Nanobody designs against the HigB toxin

The starting design was a 126-residue nanobody (VHH) that sat against the N-terminal strand and a nearby loop of its target, the HigB toxin from Leptolyngbya sp. NIES-2104. All structures and binding effects described here were predicted by computation, and none was measured.

Target sequence: MRWGFKSKELKLLYEKKKGSTRYGATVVDAFFDIMARIDAAADERDLRQLSSCRLAALTGERDGQYSIRLNGQWCLLLVLTRDLLGEYLQIMGIEEHN

Starting design: QVQLVESGGGLVQPGGSLRLSCAASGSTFPFLASGWYRQAPGKQRELVAHILSDGSTYYADSVKGRFTISRDNAKNTVYLQMNSLKPEDTAVYYCNELRPKNPNGINNVDNYYESWGQGTQVTVSS

Computed backbone of the complex, before any changes:
Amino acid sequence: MRWGFKSKELKLLYEKKKGSTRYGATVVDAFFDIMARIDAAADERDLRQLSSCRLAALTGERDGQYSIRLNGQWCLLLVLTRDLLGEYLQIMGIEEHN
Amino acid sequence: QVQLVESGGGLVQPGGSLRLSCAASGSTFPFLASGWYRQAPGKQRELVAHILSDGSTYYADSVKGRFTISRDNAKNTVYLQMNSLKPEDTAVYYCNELRPKNPNGINNVDNYYESWGQGTQVTVSS
């Protein structure tokens, strides 16, 4: 599945492994594992097997928005968007969840 | 970098035809997708048609059967043939292309070159 980074911090982390100390090693490892699963997925249905944060707590105003649990404290935020090739996941950031 | 230049717009009566062209210059990287968007006054930009590198095409329902997208790879040019034009087709038409920075890494959209033309006006009025 195609993806791109909205977050410059996460783009830098993905490309050069910089800024990783902010989240700790287990969060960084989970981030790279999720990115590998996104890359290998055929579509968003293949990603539904992953643990999610606040999916049921989001309002209907946030259609096409997803959160994936990285650990008990942190979630990866994703937005489904489009270009000429169709849908792709925009990686918005890592946020702390309750 | 790729520069895109649109041409072929203008004023035409309802039922008329226009052919838009989008010529690419600069980089010769293989393209992934070429397409046309349009934006009417006070409306959001909408996808009109696209052609992918495998030759597959898409058309918005509002133009299906009236518009035809094509590409001349030798001239690096994308065309939009617009027939049976209606006042509702009045808009600025923009071409857009996606090209990979690396032919092997196409899932990461941050590794694309994305190019937009400056737009060409199409006006359908009696």
């Amino acid at each position: 599945m195609r993806w791109g980074f909205k977050s410059k911090e996460l783009k830098l982390l993905y490309e050069k492994k910089k800024g990783s100390t902010r989240y700790g090693a287990t969060v960084v490892d989970a981030f790279f594992d999720i990115m590998a699963r996104i890359d290998a997925a055929a579509d968003e249905r293949d990603l539904r097997q992953l643990s999610s944060c606040r999916l049921a707590a989001l309002t209907g105003e946030r259609d096409g928005q997803y959160s994936i649990r990285l650990n008990g404290q942190w979630c990866l935020l994703l937005v489904l968007t489009r270009d000429l090739l169709g849908e792709y996941l925009q990686i918005m950031g890592i946020e702390e969840h309750n | 970098q790729v520069q895109l230049v649109e041409s072929g717009g203008g004023l035409v009566q309802p039922g008329g035809s226009l052919r838009l062209s989008c010529a690419a210059s600069g980089s010769t990287f293989p393209f992934l997708a070429s397409g046309w968007y349009r934006q009417a006054p006070g409306k959001q930009r909408e996808l009109v048609a696209h052609i992918l590198s495998d030759g597959s095409t898409y058309y918005a329902d509002s133009v299906k059967g009236r518009f035809t997208i094509s590409r001349d790879n030798a001239k690096n040019t994308v065309y939009l043939q617009m027939n049976s034009l209606k006042p509702e087709d009045t808009a600025v038409y923009y071409c857009n292309e996606l090209r990979p920075k690396n032919p092997n890494g196409i899932n990461n959209v941050d590794n694309y070159y994305e190019s937009w033309g400056q737009g060409t006006q199409v006006t359908v009025s009696s």

Numbering runs sequentially along each chain, not by an antibody scheme, and residues are the binder's unless marked as the target's. In one patch, L32 and A33 of CDR1, framework Y37, H50 of CDR2, and N96, L98 and Y112 of CDR3 gathered around the target loop D83 to L85. In the other, CDR3 residues N107 to D110 ran alongside target R2 to F5, hydrogen bonding to that backbone. Each design was made from the best design so far and compared with it.

The first design carried L98A, trimming a leucine that lay against target D83, L84 and L85. It was predicted to be strongly detrimental. No reliable binding pose emerged, probably because alanine is too short to cover the target's leucines.

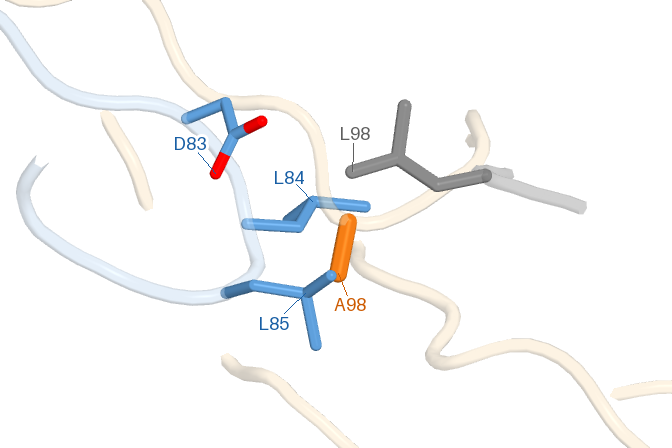
L98A overlaid on the earlier pose by target D83, L84 and L85, with the old side chain gray, the new one orange and target residues blue. Dashes in these pictures mark polar contacts in a single prediction; the text follows the consensus of the predictions, so the two can differ.

L32F and A33E changed CDR1, where L32 touched target L85 and A33 touched target L84 and L85. Binding was expected to decrease. F32 made no lasting contact, E33 only grazed target L85, and L98, D110 and Y112 each lost some contact. A charge beside the leucines may have been unfavorable, though the larger ring could also be responsible.

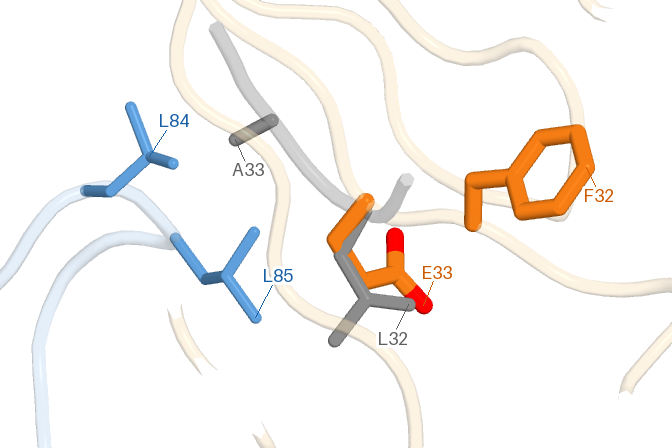
L32F and A33E near target L84 and L85.

N107V replaced an asparagine that rested on target R2 and W3, paired its backbone with that of target W3, and hydrogen bonded to the backbone and side chain of target D39. Predicted binding was severely impaired, and the variant could not be placed with confidence. Valine's side chain cannot hydrogen bond, so losing the link to target D39 is a likely cause.

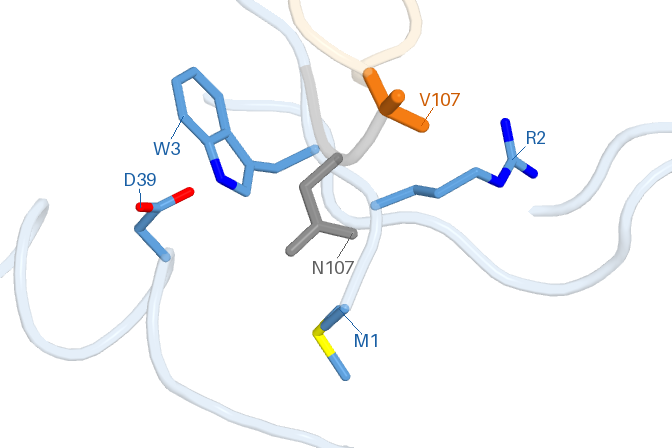
N107V with target M1, R2, W3 and D39.

D110Y put a ring where aspartate had touched target G4 and K11 and bonded to the backbone of target F5. The modelled grip loosened. Y110 kept that bond and lay against target G4 and F5, but target L84 lost its contacts with Y37 and N96 and its hydrogen bond to H50. The bulk may have shifted the binder away from the loop.

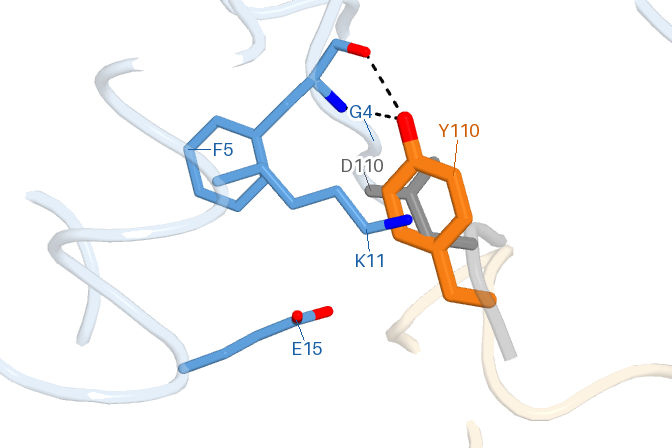
D110Y with target G4, F5, K11 and E15.

H50I replaced the CDR2 histidine that pressed against target L84 and hydrogen bonded to its backbone. The computed verdict was strongly detrimental. No dependable pose was found, suggesting that a hydrophobic side chain alone could not stand in for the polar ring.

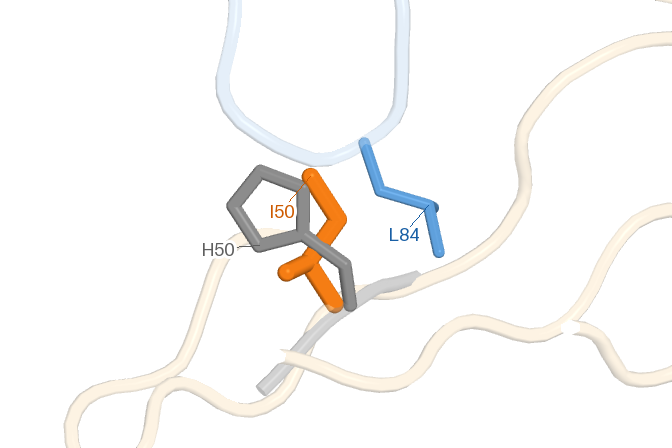
H50I overlaid on the earlier pose beside target L84.

H50V and D110Q altered both patches, where H50 held target L84 and D110 met target G4, F5 and K11. Binding was expected to fall sharply, and the model settled on no clear pose. Valine also lacks the histidine's hydrogen bond, but its effect could not be separated from that of the longer glutamine.

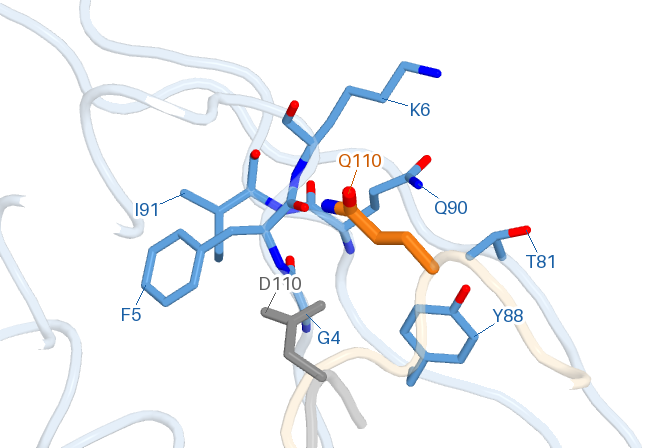
D110Q overlaid on the earlier pose among target residues including G4, F5, K6 and Y88.

H50M came with Y112L, changing the histidine at target L84 and a CDR3 tyrosine that leaned on target L85. Predicted binding was greatly impaired, again without a trustworthy pose. This fitted a need for histidine at position 50, although losing the tyrosine may have contributed.

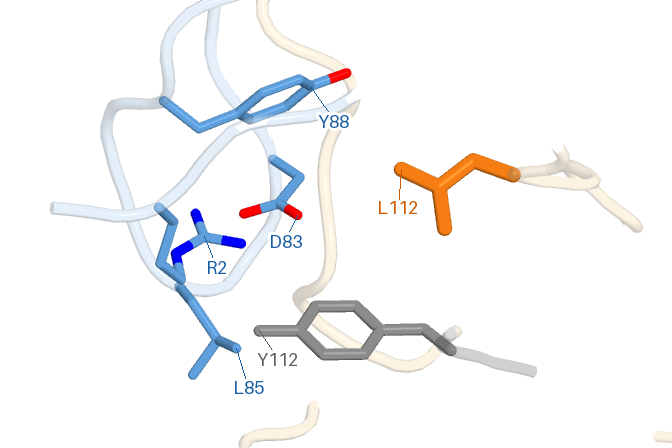
Y112L overlaid on the earlier pose near target R2, D83, L85 and Y88.

D110N exchanged the aspartate at target G4, F5 and K11 for its neutral amide. The predicted grip tightened, and this became the best design so far, with N110 carried forward. It kept the aspartate's contacts and also settled against target F5, while A33 and Y37 lost their packing with the target loop. The site seemed to prefer an uncharged polar group of the same size, despite the nearby lysine.

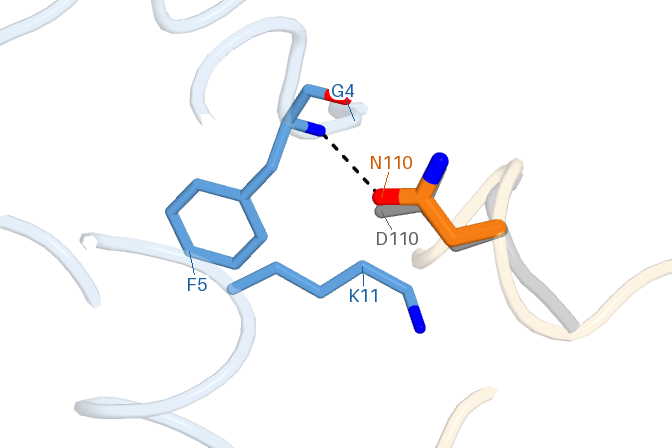
D110N with target G4, F5 and K11.

L52S and I106L changed a CDR2 leucine that skimmed target L84 and L85 and a CDR3 isoleucine with no stable contact. The pair was computed to be detrimental. S52 just reached target L85, L106 brushed target R2, and A33 and Y37 regained their loop contacts. The contacts did not explain the decline.

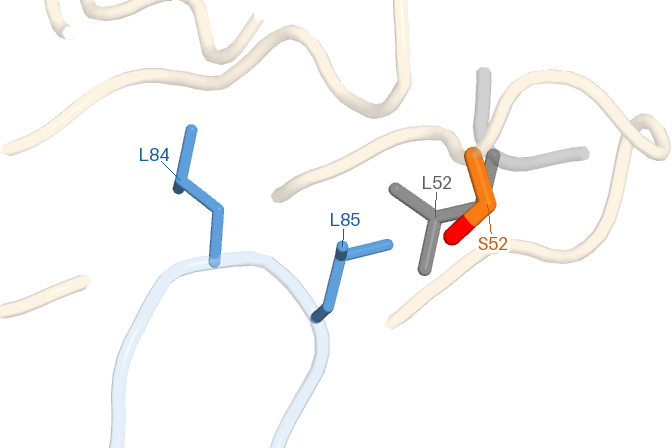
L52S near target L84 and L85.

P100L and Y113E changed CDR3 residues that had no persistent contact with the target. Binding was expected to increase, and both mutations joined D110N in the best design so far. Neither new residue held the target, but A33 again met target L84 and L85, and Y37 met target L84. An indirect effect on the shape of CDR3 is possible. However, the same contacts had returned in the poorer previous design, and neither mutation was tried alone.

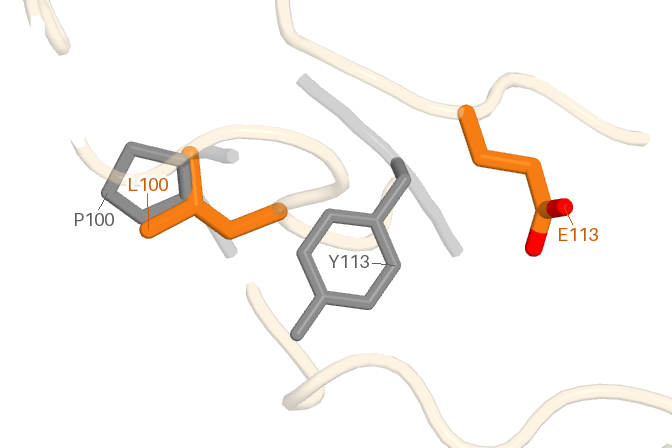
P100L and Y113E, with no target residue close enough to draw.

L98I swapped the leucine against target D83, L84 and L85 for its isomer. Predicted binding was essentially unchanged, and L98 was kept. Isoleucine reached the same residues. Set beside L98A, this suggested that hydrophobic bulk mattered more than branching.

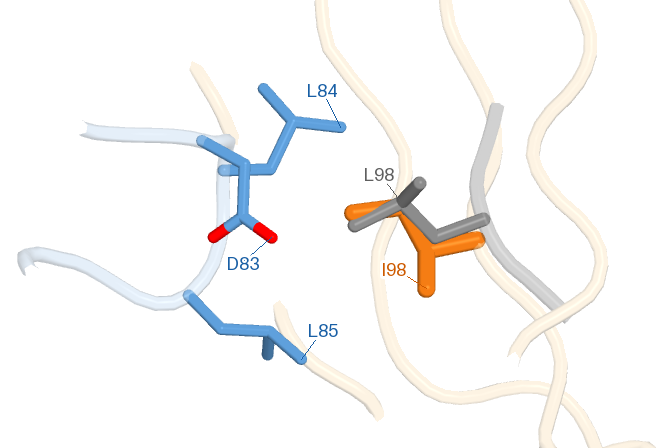
L98I with target D83, L84 and L85.

A33T enlarged a residue touching target L84 and L85, while N96A shortened one touching target L84. The modelled grip loosened greatly. Both positions kept their contacts and E114 reached target L84, but H50 let go of that leucine entirely and L98 left target D83. Reshaping the pocket may have reseated the loop away from the histidine.

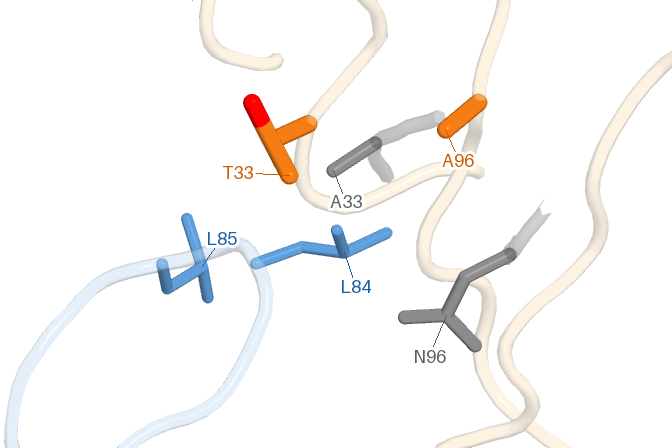
A33T and N96A with target L84 and L85.

N107W and N110S changed both ends of the strand-binding stretch. N107 had touched target M1 and R2 and bonded to target W3 and D39, while N110 had met target G4, F5 and K11. The design was predicted to be strongly detrimental. W107 retained target R2 and the backbone pairing but lost the bonds to target D39. S110 only grazed target K11 and E15, and A33 left target L85. Lost hydrogen bonds at either end could account for the drop.

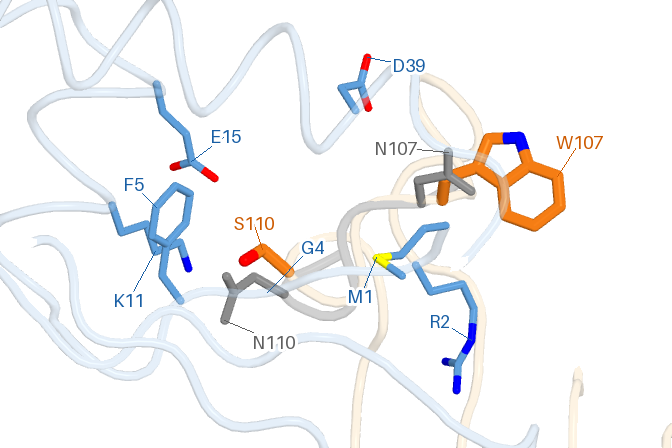
N107W and N110S with target M1, R2, G4, F5, K11, E15 and D39.

N96D and N107F replaced the asparagine beside target L84 and the one bonded to target W3 and D39. Binding was expected to drop steeply, and no convincing pose was obtained. Phenylalanine cannot make the bonds to target D39, and a charge against a leucine is usually costly, so either mutation could have done harm.

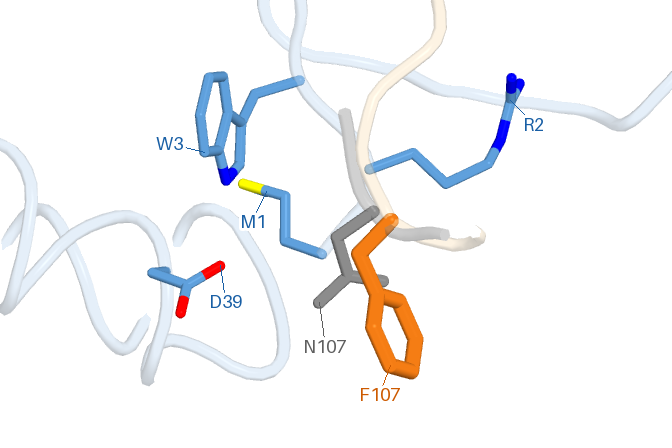
N107F with target M1, R2, W3 and D39.

H50V was paired with V109Q, changing the histidine at target L84 and a valine that nestled against target R2, W3 and Y88. Predicted binding was impaired. V50 still touched target L84 but made no hydrogen bond. Q109 kept the valine's backbone bond to target W3 and its contact with target Y88, but no longer packed against target R2 or W3. Both losses plausibly counted.

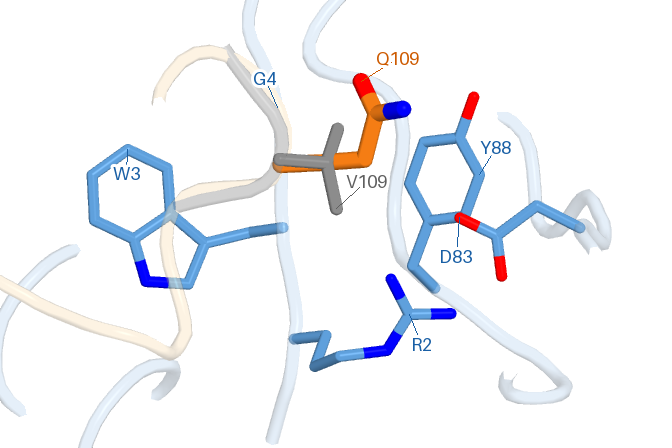
V109Q with target R2, W3, G4, D83 and Y88.

G35K added a long, charged side chain to a CDR1 position in faint contact with target L84. The computed grip loosened. K35 hardly touched that leucine, and A33 and Y37 lost the target loop while L52 moved onto it. Lysine probably crowded the space that glycine had left open.

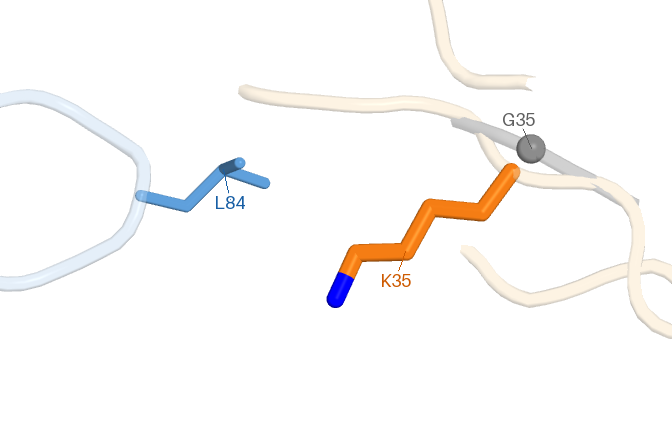
G35K beside target L84, with the old binder overlaid on the new pose.

S34M and N108Y changed a CDR1 serine that brushed target L84 and a CDR3 asparagine resting on target W3. The computed verdict was strongly detrimental. Y108 spread over target W3, G4, F5, Y14 and E15, hydrogen bonding to the last, and L47 reached target L84. However, M34 had no lasting contact, A33 left target L85, Y37 left target L84, and H50 lost its hydrogen bond. The new contacts apparently did not repay the disturbance at the loop.

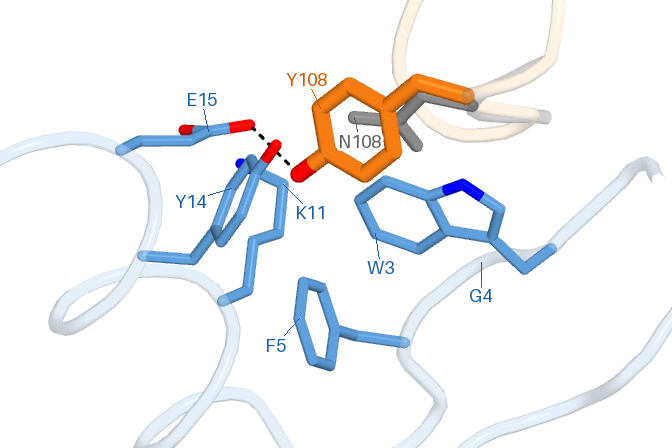
N108Y with target W3, G4, F5, K11, Y14 and E15.

L52F enlarged the CDR2 leucine that skimmed target L84 and L85. Binding was expected to decrease greatly. F52 made firmer contact with target L85, so the contacts offered no clear explanation for so large a loss.

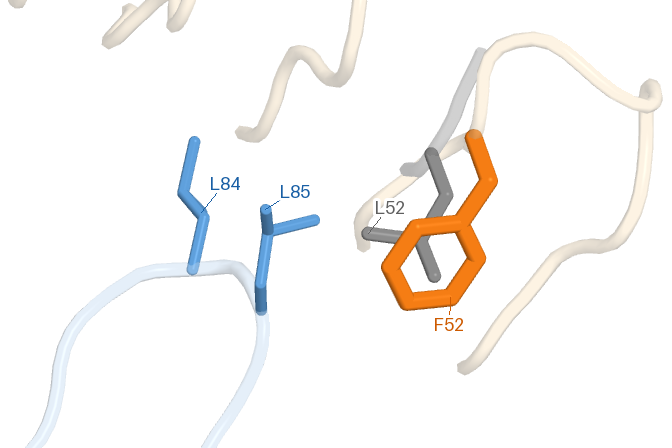
L52F with target L84 and L85.

N110Y replaced the asparagine that touched target G4, F5 and K11 and bonded to the backbone of target F5. Predicted binding was severely impaired. Y110 held only target F5, keeping that bond, while H50 lost its bond to target L84. As with D110Y, a ring here seemed to unsettle the other patch.

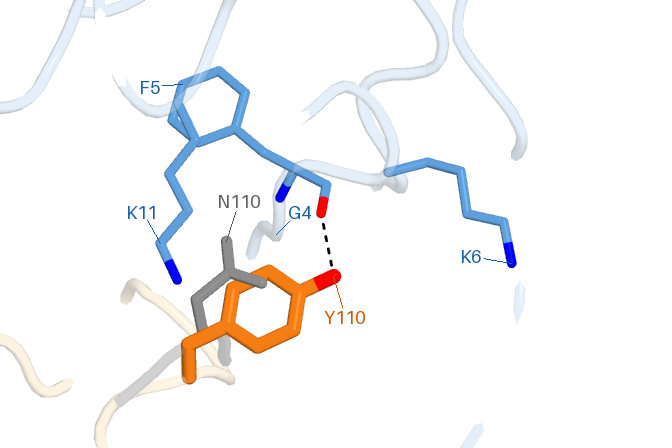
N110Y with target G4, F5, K6 and K11.

The best design overall carried D110N, P100L and Y113E. It was predicted to bind far better than the starting design, and its interface was modelled with confidence.

Final design: QVQLVESGGGLVQPGGSLRLSCAASGSTFPFLASGWYRQAPGKQRELVAHILSDGSTYYADSVKGRFTISRDNAKNTVYLQMNSLKPEDTAVYYCNELRLKNPNGINNVNNYEESWGQGTQVTVSS

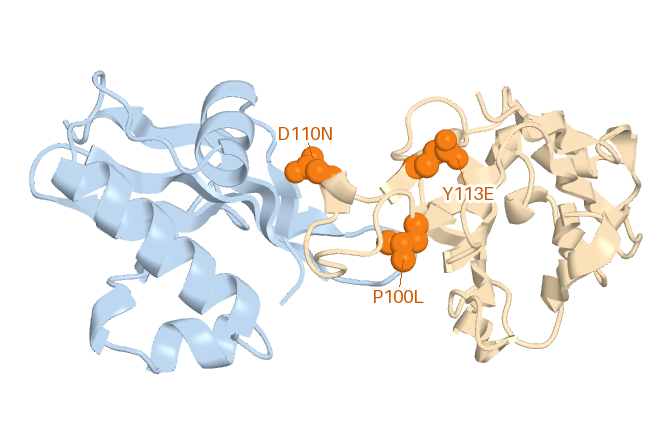
The final complex, with the target pale blue, the binder pale orange and the side chains changed by D110N, P100L and Y113E as orange spheres.

The predictions favor a binder that holds both target patches at once. Around target L84 and L85, they favor a close-fitting pocket formed by A33, Y37, H50, N96, L98 and Y112. Position 98 suits a full-sized aliphatic side chain, either leucine or isoleucine, and position 50 suits a histidine that bonds to the target backbone. Positions 33 and 35 appear best kept small and position 52 best left as leucine.

Along the target's N-terminal strand, they favor backbone pairing supported by compact side chains: N107 to bond with target D39, N108 against target W3, hydrophobic V109 against target R2, W3 and Y88, and neutral N110 at target F5. Away from the interface, they favor L100 and E113 as a pair. Several of these preferences rest on combined mutations and are therefore tentative. The predictions argue against new charges in the leucine pocket, aromatic rings at positions 52, 107, 108 and 110, and extra contact in one patch that costs the fit of the other.